# Side-chain replacements in a minibinder against a phage head closure protein

The target is a phage head closure protein from Faecalibacillus, of which the sequence below may be a single domain. The site considered is formed mainly by strands, with adjoining helix and loop residues, and it mixes basic and aromatic side chains.

Target sequence: MSSSIYDSSKLKRRIKIYRYLGQSDGAGGQLDDWPSKEGYEYVFSRWANVVPISGKYLYEARMAKEEITHDVIVRFNKKLFSLTSKKLHIDYDGRRFDVDYVIDVDDCHKFLKMRCIENHGKRRN

Starting minibinder, 81 residues: QNVTAKLEQLSDDTYKLYLNVDGVETTYTVKKTDDPLDLYATFDGGETLDADISNLDKPQALITFTDKDGKLKKEYDATIQ

Modelled complex:
């Protein structure tokens, strides 16, 4: 099967992955200490392919009120896959991506696709 | 901190990783996943090493050591020799 977006040669962007450990509404009173405090734990950095959702998918998301804006594709990693039941966040070059869900592509344990919503606004607790 | 990494292939799926941190060299035997650009080792006691070398445009490896509970112990951004 061709995997033009599932190709290790396209994993050229550095991302930092964080998991949310607890408090859903933040306790600090200012922007949460993104990405390192108030319930976040840094997991690790990965090389990734950061793929914006096409106009077709964006239109469908808007009509269904879905907000997926990017697919972030990384090499399969057991630790990352074991975290799919947790809230994950990605820092890509200062941009925040909230991971909605994670797919093991073709169930092959080669690539993980993290379906993400980019948060463009001010950070909130 | 000056961190370098060298890889020596030992077999089809196994590599020796030479990690040099500020002049101190440590070696590890690591295995590839199905993608040869993500290498790993599992140690006694459940600690792990992961090396993500999948960015072919940069001679850099993202090397992560994780304890048995999944918490990060150490992370290095290593220049590949």
């Amino acid at each position: 099967m061709s995997s033009s977006i599932y190709d290790s040669s396209k994993l050229k962007r550095r991302i930092k992955i964080y998991r949310y450990l607890g408090q859903s509404d933040g306790a600090g009173g200012q922007l949460d200490d993104w990405p390192s405090k108030e319930g976040y734990e840094y997991v690790f950095s990965r090389w990734a392919n950061v793929v914006p959702i096409s106009g077709k998918y964006l239109y469908e998301a808007r009509m269904a009120k879905e907000e997926i804006t990017h697919d972030v594709i990384v090499r399969f990693n057991k630790k990352l896959f074991s975290l799919t039941s947790k809230k994950l966040h990605i820092d890509y070059d200062g941009r925040r991506f909230d991971v909605d869900y994670v797919i093991d592509v073709d169930d092959c344990h080669k690539f993980l696709k993290m379906r993400c919503i980019e948060n463009h606004g001010k950070r909130r607790n | 901190q000056n961190v370098t990494a060298k890889l020596e292939q030992l077999s089809d799926d196994t590599y020796k990783l030479y990690l040099n941190v500020d002049g101190v060299e440590t070696t590890y035997t690591v295995k590839k996943t199905d993608d040869p650009l993500d290498l790993y080792a599992t140690f006694d006691g459940g600690e792990t090493l992961d090396a993500d070398i999948s960015n072919l445009d940069k001679p850099q490896a993202l090397i992560t050591f994780t304890d048995k509970d999944g918490k990060l112990k150490k992370e290095y951004d290593a220049t590949i020799q």

All structures and binding outcomes here are predictions from modeled complexes, not measurements.

In the starting complex, binder D35 forms a salt bridge with target R75, binder D38, D50 and D52 with target R46, binder D57 with target K12, and binder D77 with target R14. Binder L62 lies against target R14, S45, R46 and W47. Each trial makes one or more replacements in the best binder so far, called the reference, and is judged against it.

## Trial 1: V24→K/D57→P/L72→N

For this binder, V24→K/D57→P/L72→N is predicted to hinder binding. In the reference, the binder's loop residue D57 pairs with target K12 and its L72 rests on target Y42, while V24, in strand 3, has no stable contact. The variant cannot be placed reliably on the target, so its contacts are unknown. Proline removes a charge and constrains the loop, which may matter, but the three effects cannot be separated. The starting design remains the reference.

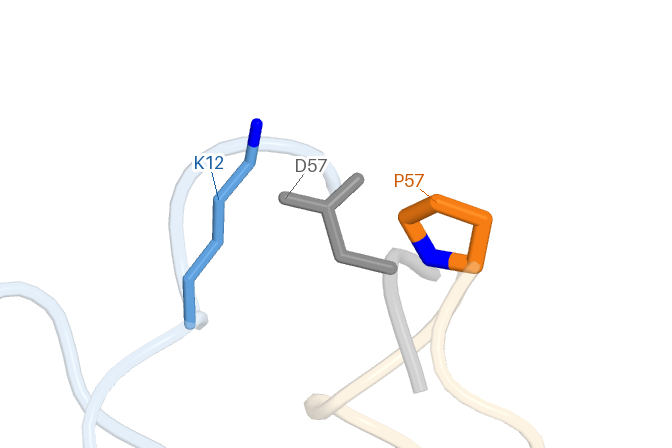
D57→P near target K12, with the variant laid onto the earlier design's pose; in all close-ups the old side chain is gray, the new one orange and target residues blue. Here and below, any dashes link polar atoms that lie close in one sampled model; some don't hold up in repeat predictions, and the text doesn't count them.

## Trial 2: T66→S

With T66→S applied, predicted binding to the target is enhanced. Binder T66, in strand 6, has no lasting contact, whereas serine forms a hydrogen bond to target K79. Serine keeps the hydroxyl without threonine's methyl group, which may let it turn toward the lysine more freely. The gain comes although binder D52 loses a backbone hydrogen bond to target W47. S66 is carried forward.

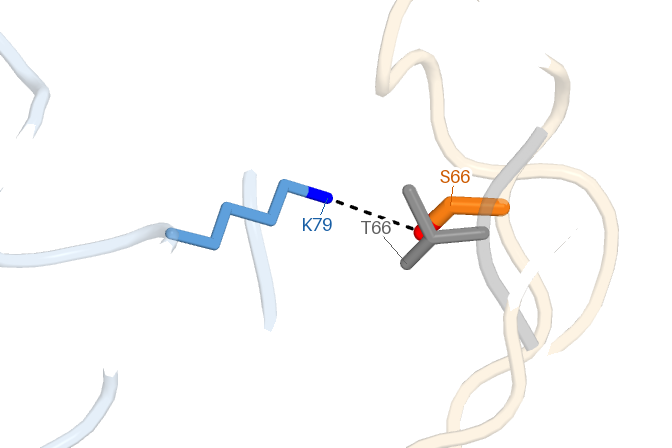
T66→S beside target K79.

## Trial 3: D57→E/K58→L/E75→Y

Under D57→E/K58→L/E75→Y, modeled binding worsens. Beforehand, binder D57 forms its salt bridge with target K12, and the adjacent K58 grazes target W47. Binder E75, in strand 7, lies against target Y42 and hydrogen-bonds both to it and to the backbone of target S45. No dependable pose emerges for the variant. Exchanging that carboxylate for a bulky ring is a plausible cost, though the two loop replacements may contribute. The reference stands.

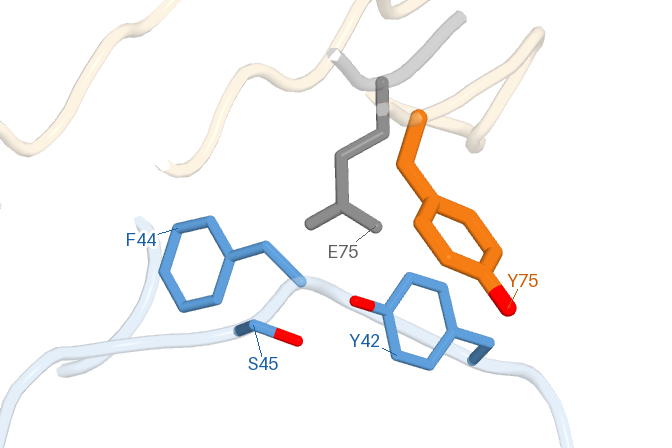
E75→Y with target Y42, F44 and S45.

## Trial 4: D50→Q

Here D50→Q lowers predicted binding. Binder D50, in strand 5, makes a salt bridge with target R46 and a hydrogen bond to target N77; with glutamine, the binder's placement becomes uncertain. An amide can still form hydrogen bonds, but glutamine is neutral and one carbon longer, so the position appears to depend on aspartate's charge, its short reach or both. D50 is retained.

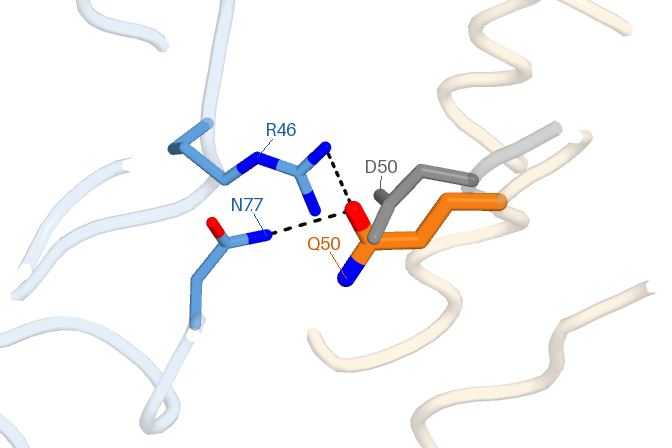
D50→Q with target R46 and N77.

## Trial 5: E75→D

The computed effect of E75→D on binding is about neutral. Aspartate preserves the packing and hydrogen bond with target Y42 but no longer bonds to the backbone of target S45. That backbone contact therefore seems dispensable in this setting, where a shorter acid can still reach the tyrosine. With no clear gain, the reference keeps E75.

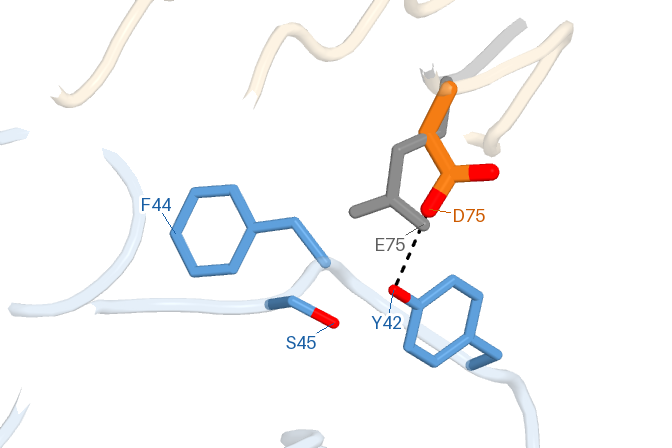
E75→D with target Y42, F44 and S45.

## Trial 6: L72→I

In the L72→I variant, predicted recognition of the target is roughly equal to that of the reference. Both side chains rest against target Y42 from the same binder loop. The two isomers branch differently, which suggests that this contact demands no exact shape. The replacement is not adopted.

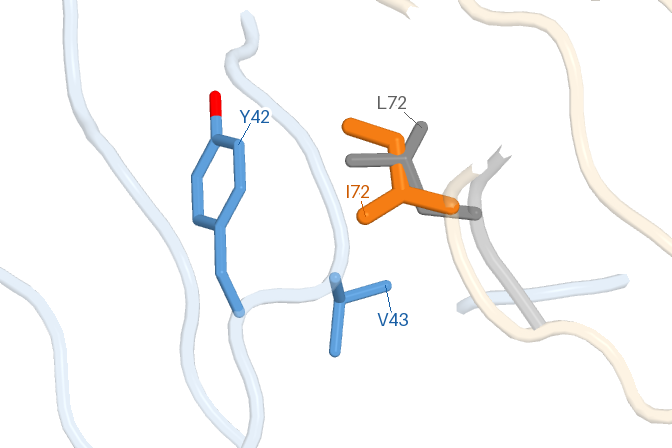
L72→I near target Y42 and V43.

## Trial 7: L62→W

For this binder, L62→W is expected to hinder binding. Binder L62 projects from strand 6 into a patch formed by target R14, S45, R46 and W47, where arginine methylene groups and an indole ring can offer nonpolar surface. The tryptophan variant has no well-defined pose, possibly because its ring system is too large for a space that accommodates leucine. L62 stays.

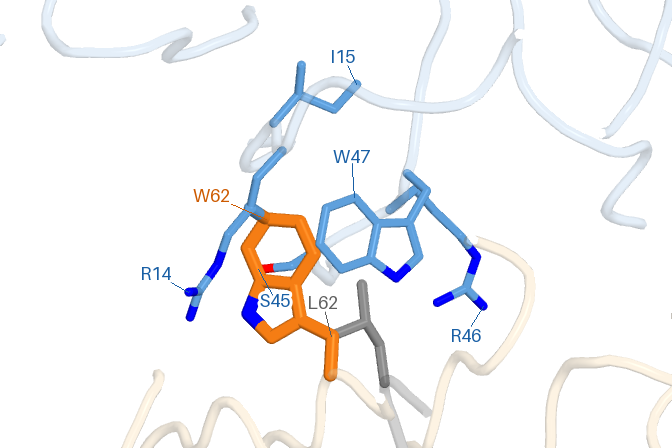
L62→W among target R14, I15, S45, R46 and W47.

## Trial 8: N20→T/F65→L/L72→N

With N20→T/F65→L/L72→N applied, binding is predicted to be greatly enhanced. Binder positions 20, in strand 2, and 65, in strand 6, make no steady target contact before or after, and N72 gives up leucine's packing against target Y42. The gains lie elsewhere: binder K73 forms a salt bridge with target E41 and a hydrogen bond to the backbone of target Y42, and binder D50 settles against target F44. Hydrogen bonds from binder D50 to target N77, and from binder S66 and G70 to target K79, disappear.

The replacements may act indirectly, by adjusting the binder's structure around K73, but their own contacts do not explain the result and none can be credited alone. L72→N also appears in the unfavorable first trial, a reminder that a group's outcome is no verdict on each member. All three are carried forward.

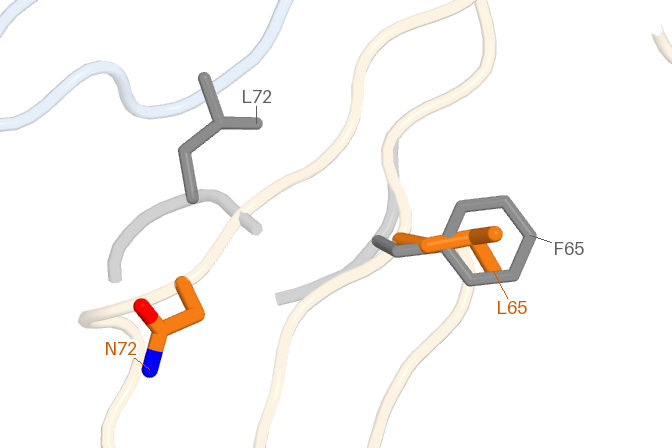
L72→N and F65→L, with the old binder laid onto the new pose and no target residue close enough to draw.

## Trial 9: L56→E

Under L56→E, modeled binding improves greatly. The binder's loop residue L56 touches target S8, whereas glutamate has no persistent partner. Elsewhere, binder D50 moves its salt bridge from target R46 to K79, and target R75 gains a salt bridge with binder D52 and packing from binder L37. Binder N55 and D57 cease to pack against target W47 and K12, respectively.

This single replacement accounts for the gain, but the mechanism is an inference. Added negative charge may suit the basic site at a distance, and releasing the leucine contact may let the binder sit more favorably. E56 joins the reference.

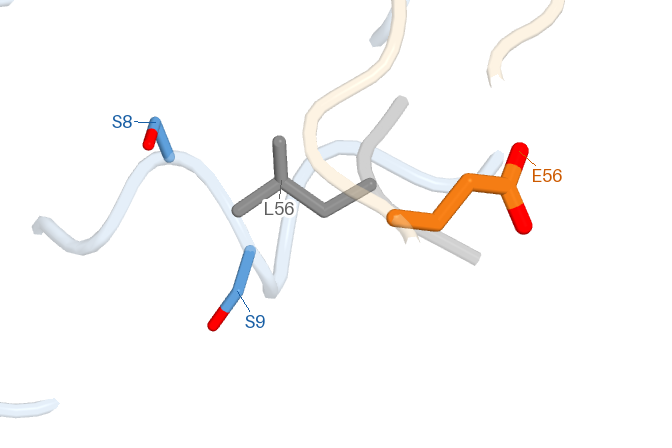
L56→E near target S8 and S9.

## Trial 10: D35→S/Q60→L/D77→E

Here D35→S/Q60→L/D77→E lowers predicted binding. In the binder, L60 in strand 6 keeps glutamine's packing and backbone hydrogen bond with target W47, and E77 in strand 7 keeps the salt bridge with target R14. Loop residue S35 still touches target R75 but cannot pair with its charge, and that arginine also loses its contacts with binder L37 and D52. Binder N55 loses a hydrogen bond to target S8, while its loop gains packing against target S9, K12 and W47. The weakened hold on R75 is the likeliest cost, although no replacement is isolated. None is kept.

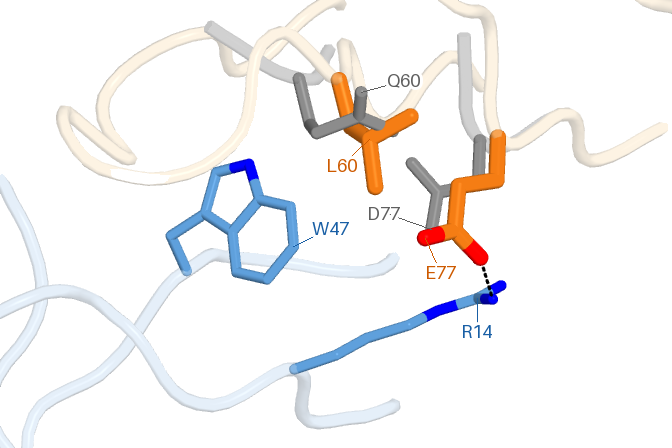
Q60→L and D77→E with target R14 and W47.

## Trial 11: T48→D/T64→W/E75→V

The computed effect of T48→D/T64→W/E75→V on binding is strongly negative. Binder T48, in strand 5, only brushes target K79, but binder T64, in strand 6, hydrogen-bonds to target Y42 and lies against F44. Binder E75 also engages that tyrosine and by now forms a salt bridge with target K16. The variant yields no trustworthy pose. Valine cannot supply glutamate's polar contacts, and tryptophan may crowd the target's rings; either could contribute. The reference is unchanged.

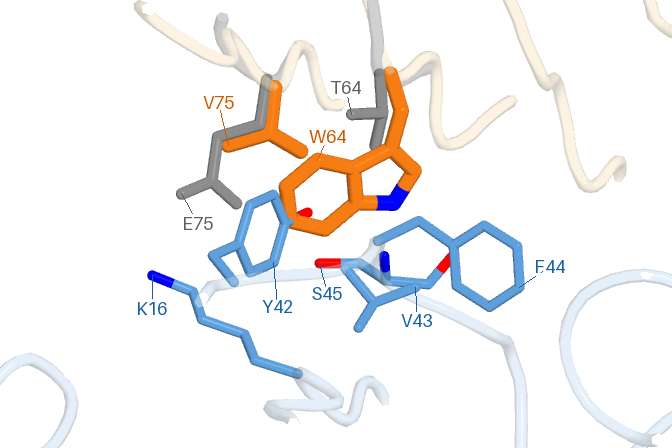
T64→W and E75→V with target K16 and Y42 through S45, the variant laid onto the earlier design's pose.

## Trial 12: D50→Q

In the D50→Q variant, predicted recognition of the target is far poorer than in the current reference. Binder D50 now rests on target F44 and pairs with target K79. Glutamine preserves the packing but loses the salt bridge. Binder D52 also loses its bridge to target R75, binder S54 its packing on target W47, and binder N55 its hydrogen bond to target S8. New packing by binder residues 55 to 57 evidently does not compensate. Together with trial 4, this suggests that position 50 needs its acid whether the partner is arginine or lysine, and D50 stays.

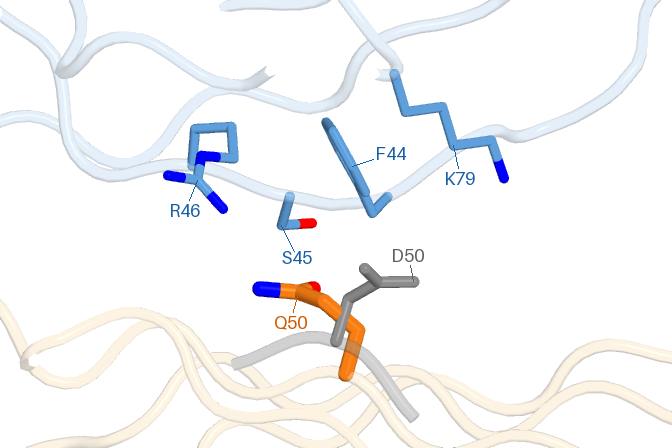
D50→Q with target F44, S45, R46 and K79.

## Trial 13: D77→Y

For this binder, D77→Y is predicted to hinder binding severely. Aspartate forms a salt bridge with target R14, whereas tyrosine lies against both R14 and target W47. The ring thus finds surface to cover, but that packing appears to be worth much less than the charge pair it displaces. The reference retains D77.

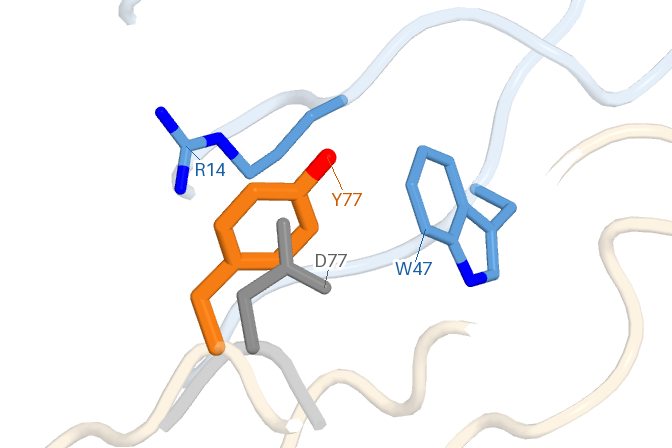
D77→Y beside target R14 and W47.

## Trial 14: L62→H

With L62→H applied, expected binding is sharply reduced. Leucine sits against target R14, S45, R46 and W47, while the histidine variant cannot be positioned with confidence. Histidine is smaller than the tryptophan of trial 7, so bulk alone is unlikely to explain both results. The patch may prefer an aliphatic side chain to a flat or polar one. L62 is kept.

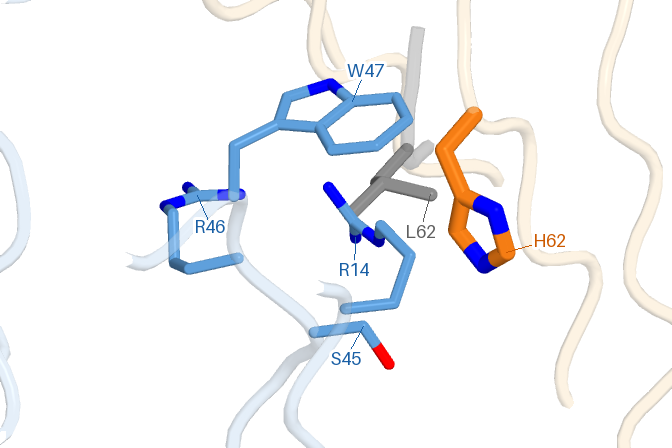
L62→H among target R14, S45, R46 and W47.

## Trial 15: D52→Y

Under D52→Y, modeled binding worsens greatly. Binder D52, in strand 5, bridges target R46 and R75, packs against R46 and W47, and makes hydrogen bonds with W47 that involve the backbone of each chain. The variant has no reliable pose. Tyrosine removes the charge shared by the arginines, and its size may also obstruct the close approach of the chains. The replacement is discarded.

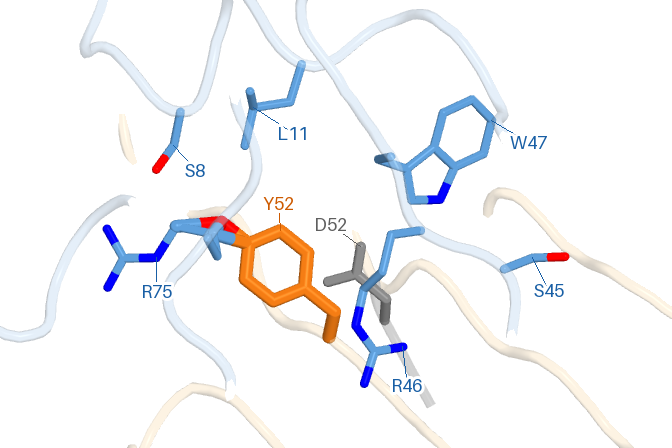
D52→Y with target S8, L11, S45, R46, W47 and R75.

## Trial 16: E75→Q

Here E75→Q lowers predicted binding substantially. Binder E75 pairs with target K16 and both packs against and hydrogen-bonds to target Y42; the variant's contacts cannot be assigned because its placement is uncertain. Glutamine nearly matches glutamate in shape but lacks its charge. Since the shorter aspartate is tolerated in trial 5, albeit in an earlier reference, charge seems more important here than length. E75 remains.

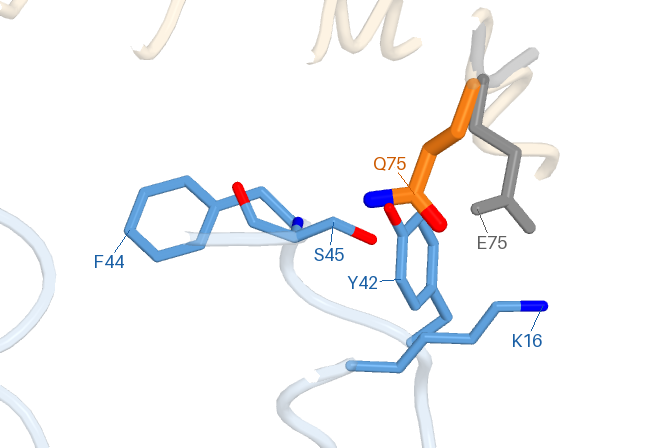
E75→Q with target K16, Y42, F44 and S45, the variant laid onto the earlier design's pose.

## Trial 17: T20→N/E56→M/S66→E

The computed effect of T20→N/E56→M/S66→E on binding is strongly negative. Binder positions 20 and 56 lack stable contacts in either form, but E66, unlike serine, forms a salt bridge with target K79. Binder D50 loses that lysine and returns to target R46, while binder D52 loses its bridge to target R75 and a backbone hydrogen bond to target W47. Binder N55 and D57 regain their packing on target W47 and K12.

Much of the rearrangement of trial 9 is thus reversed. E66 may compete with D50 for the lysine, or a nonpolar residue at position 56 may restore the older arrangement; the trial cannot distinguish these. The reference stands.

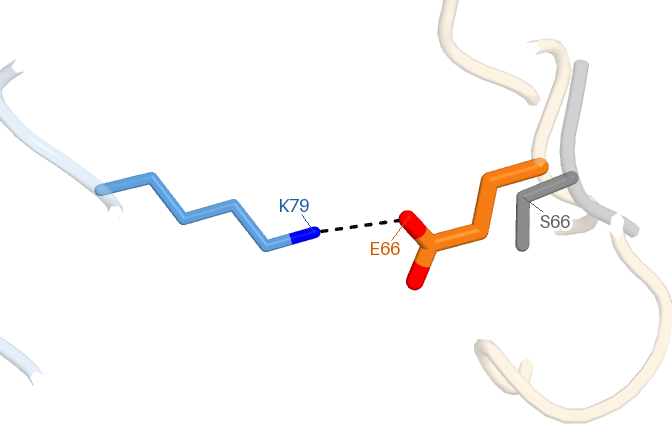
S66→E beside target K79.

## Trial 18: A51→V/L62→E/E75→Q

In the A51→V/L62→E/E75→Q variant, predicted recognition is far poorer than in the reference. Binder A51, in strand 5, has only marginal contact with target R46, whereas binder L62 covers the patch around target W47 and binder E75 engages target K16 and Y42. No credible pose is obtained. E75→Q is already very unfavorable alone and could suffice, while a charge at position 62 may add a desolvation cost. None is adopted.

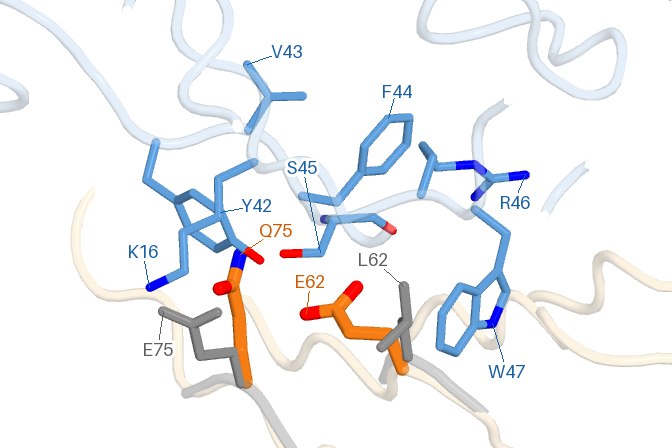
L62→E and E75→Q with target K16 and Y42 through W47, the variant laid onto the earlier design's pose.

## Trial 19: I53→N/L62→E/D77→W

For this binder, I53→N/L62→E/D77→W is expected to hinder binding severely. Binder I53, in strand 5, lightly touches target W47 and R75, while binder L62 packs against target R14 and its neighbors and binder D77 pairs with that arginine. The variant's position is unresolved. Losing both the aliphatic side chain and the aspartate is a likely cause, consistent with the single replacements at 62 and 77, though each share is unknown. The reference is kept.

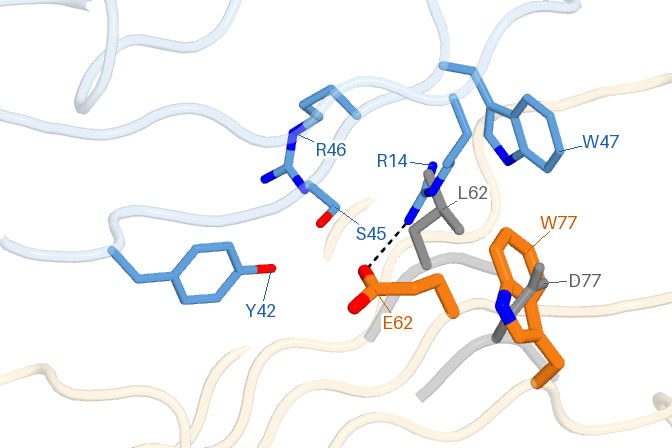
L62→E and D77→W with target R14, Y42, S45, R46 and W47.

## The design carrying N20→T/L56→E/F65→L/T66→S/L72→N

The best design overall is that of trial 9, which includes the replacements from trials 2 and 8. It is predicted to bind far better than the starting design, and its interface is modeled with confidence.

Final sequence: QNVTAKLEQLSDDTYKLYLTVDGVETTYTVKKTDDPLDLYATFDGGETLDADISNEDKPQALITLSDKDGKNKKEYDATIQ

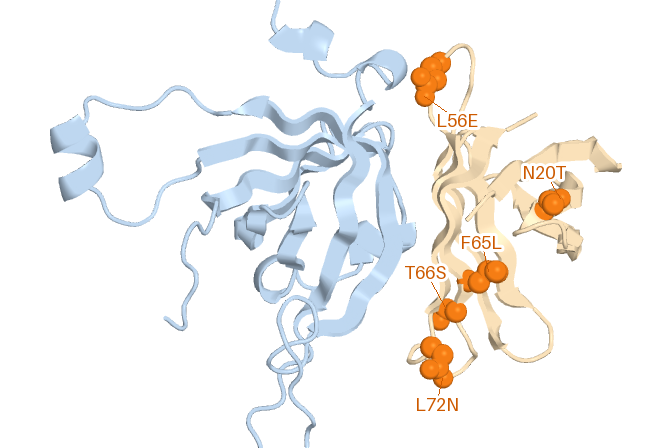
The whole final complex, with the target pale blue, the binder pale orange and side chains that differ from the start as orange spheres.

## What the target asks of a binder

The predictions favor an acidic binder face around an aliphatic contact. Binder L62 supplies that contact against target R14, S45, R46 and W47. Around it, single replacements support carboxylates at binder D50, D52, E75 and D77, which meet target K79, R46 with R75, K16 and R14, respectively. Binder D35 and D38 add salt bridges to target R75 and R46, and binder K73 offers a positive charge to target E41. Binder Q60 and T64 hydrogen-bond to target W47 and Y42. These latter contacts are modeled but not tested individually.

The models disfavor rings at binder positions 52, 62 and 77, and neutral amides in place of the acids at 50 and 75. They prefer glutamate to leucine at position 56, even without a direct partner. Indeed, none of the five retained replacements steadily touches the target in the final complex. The predictions therefore favor preserving the central leucine and its surrounding acids while varying the positions that may influence how they are presented.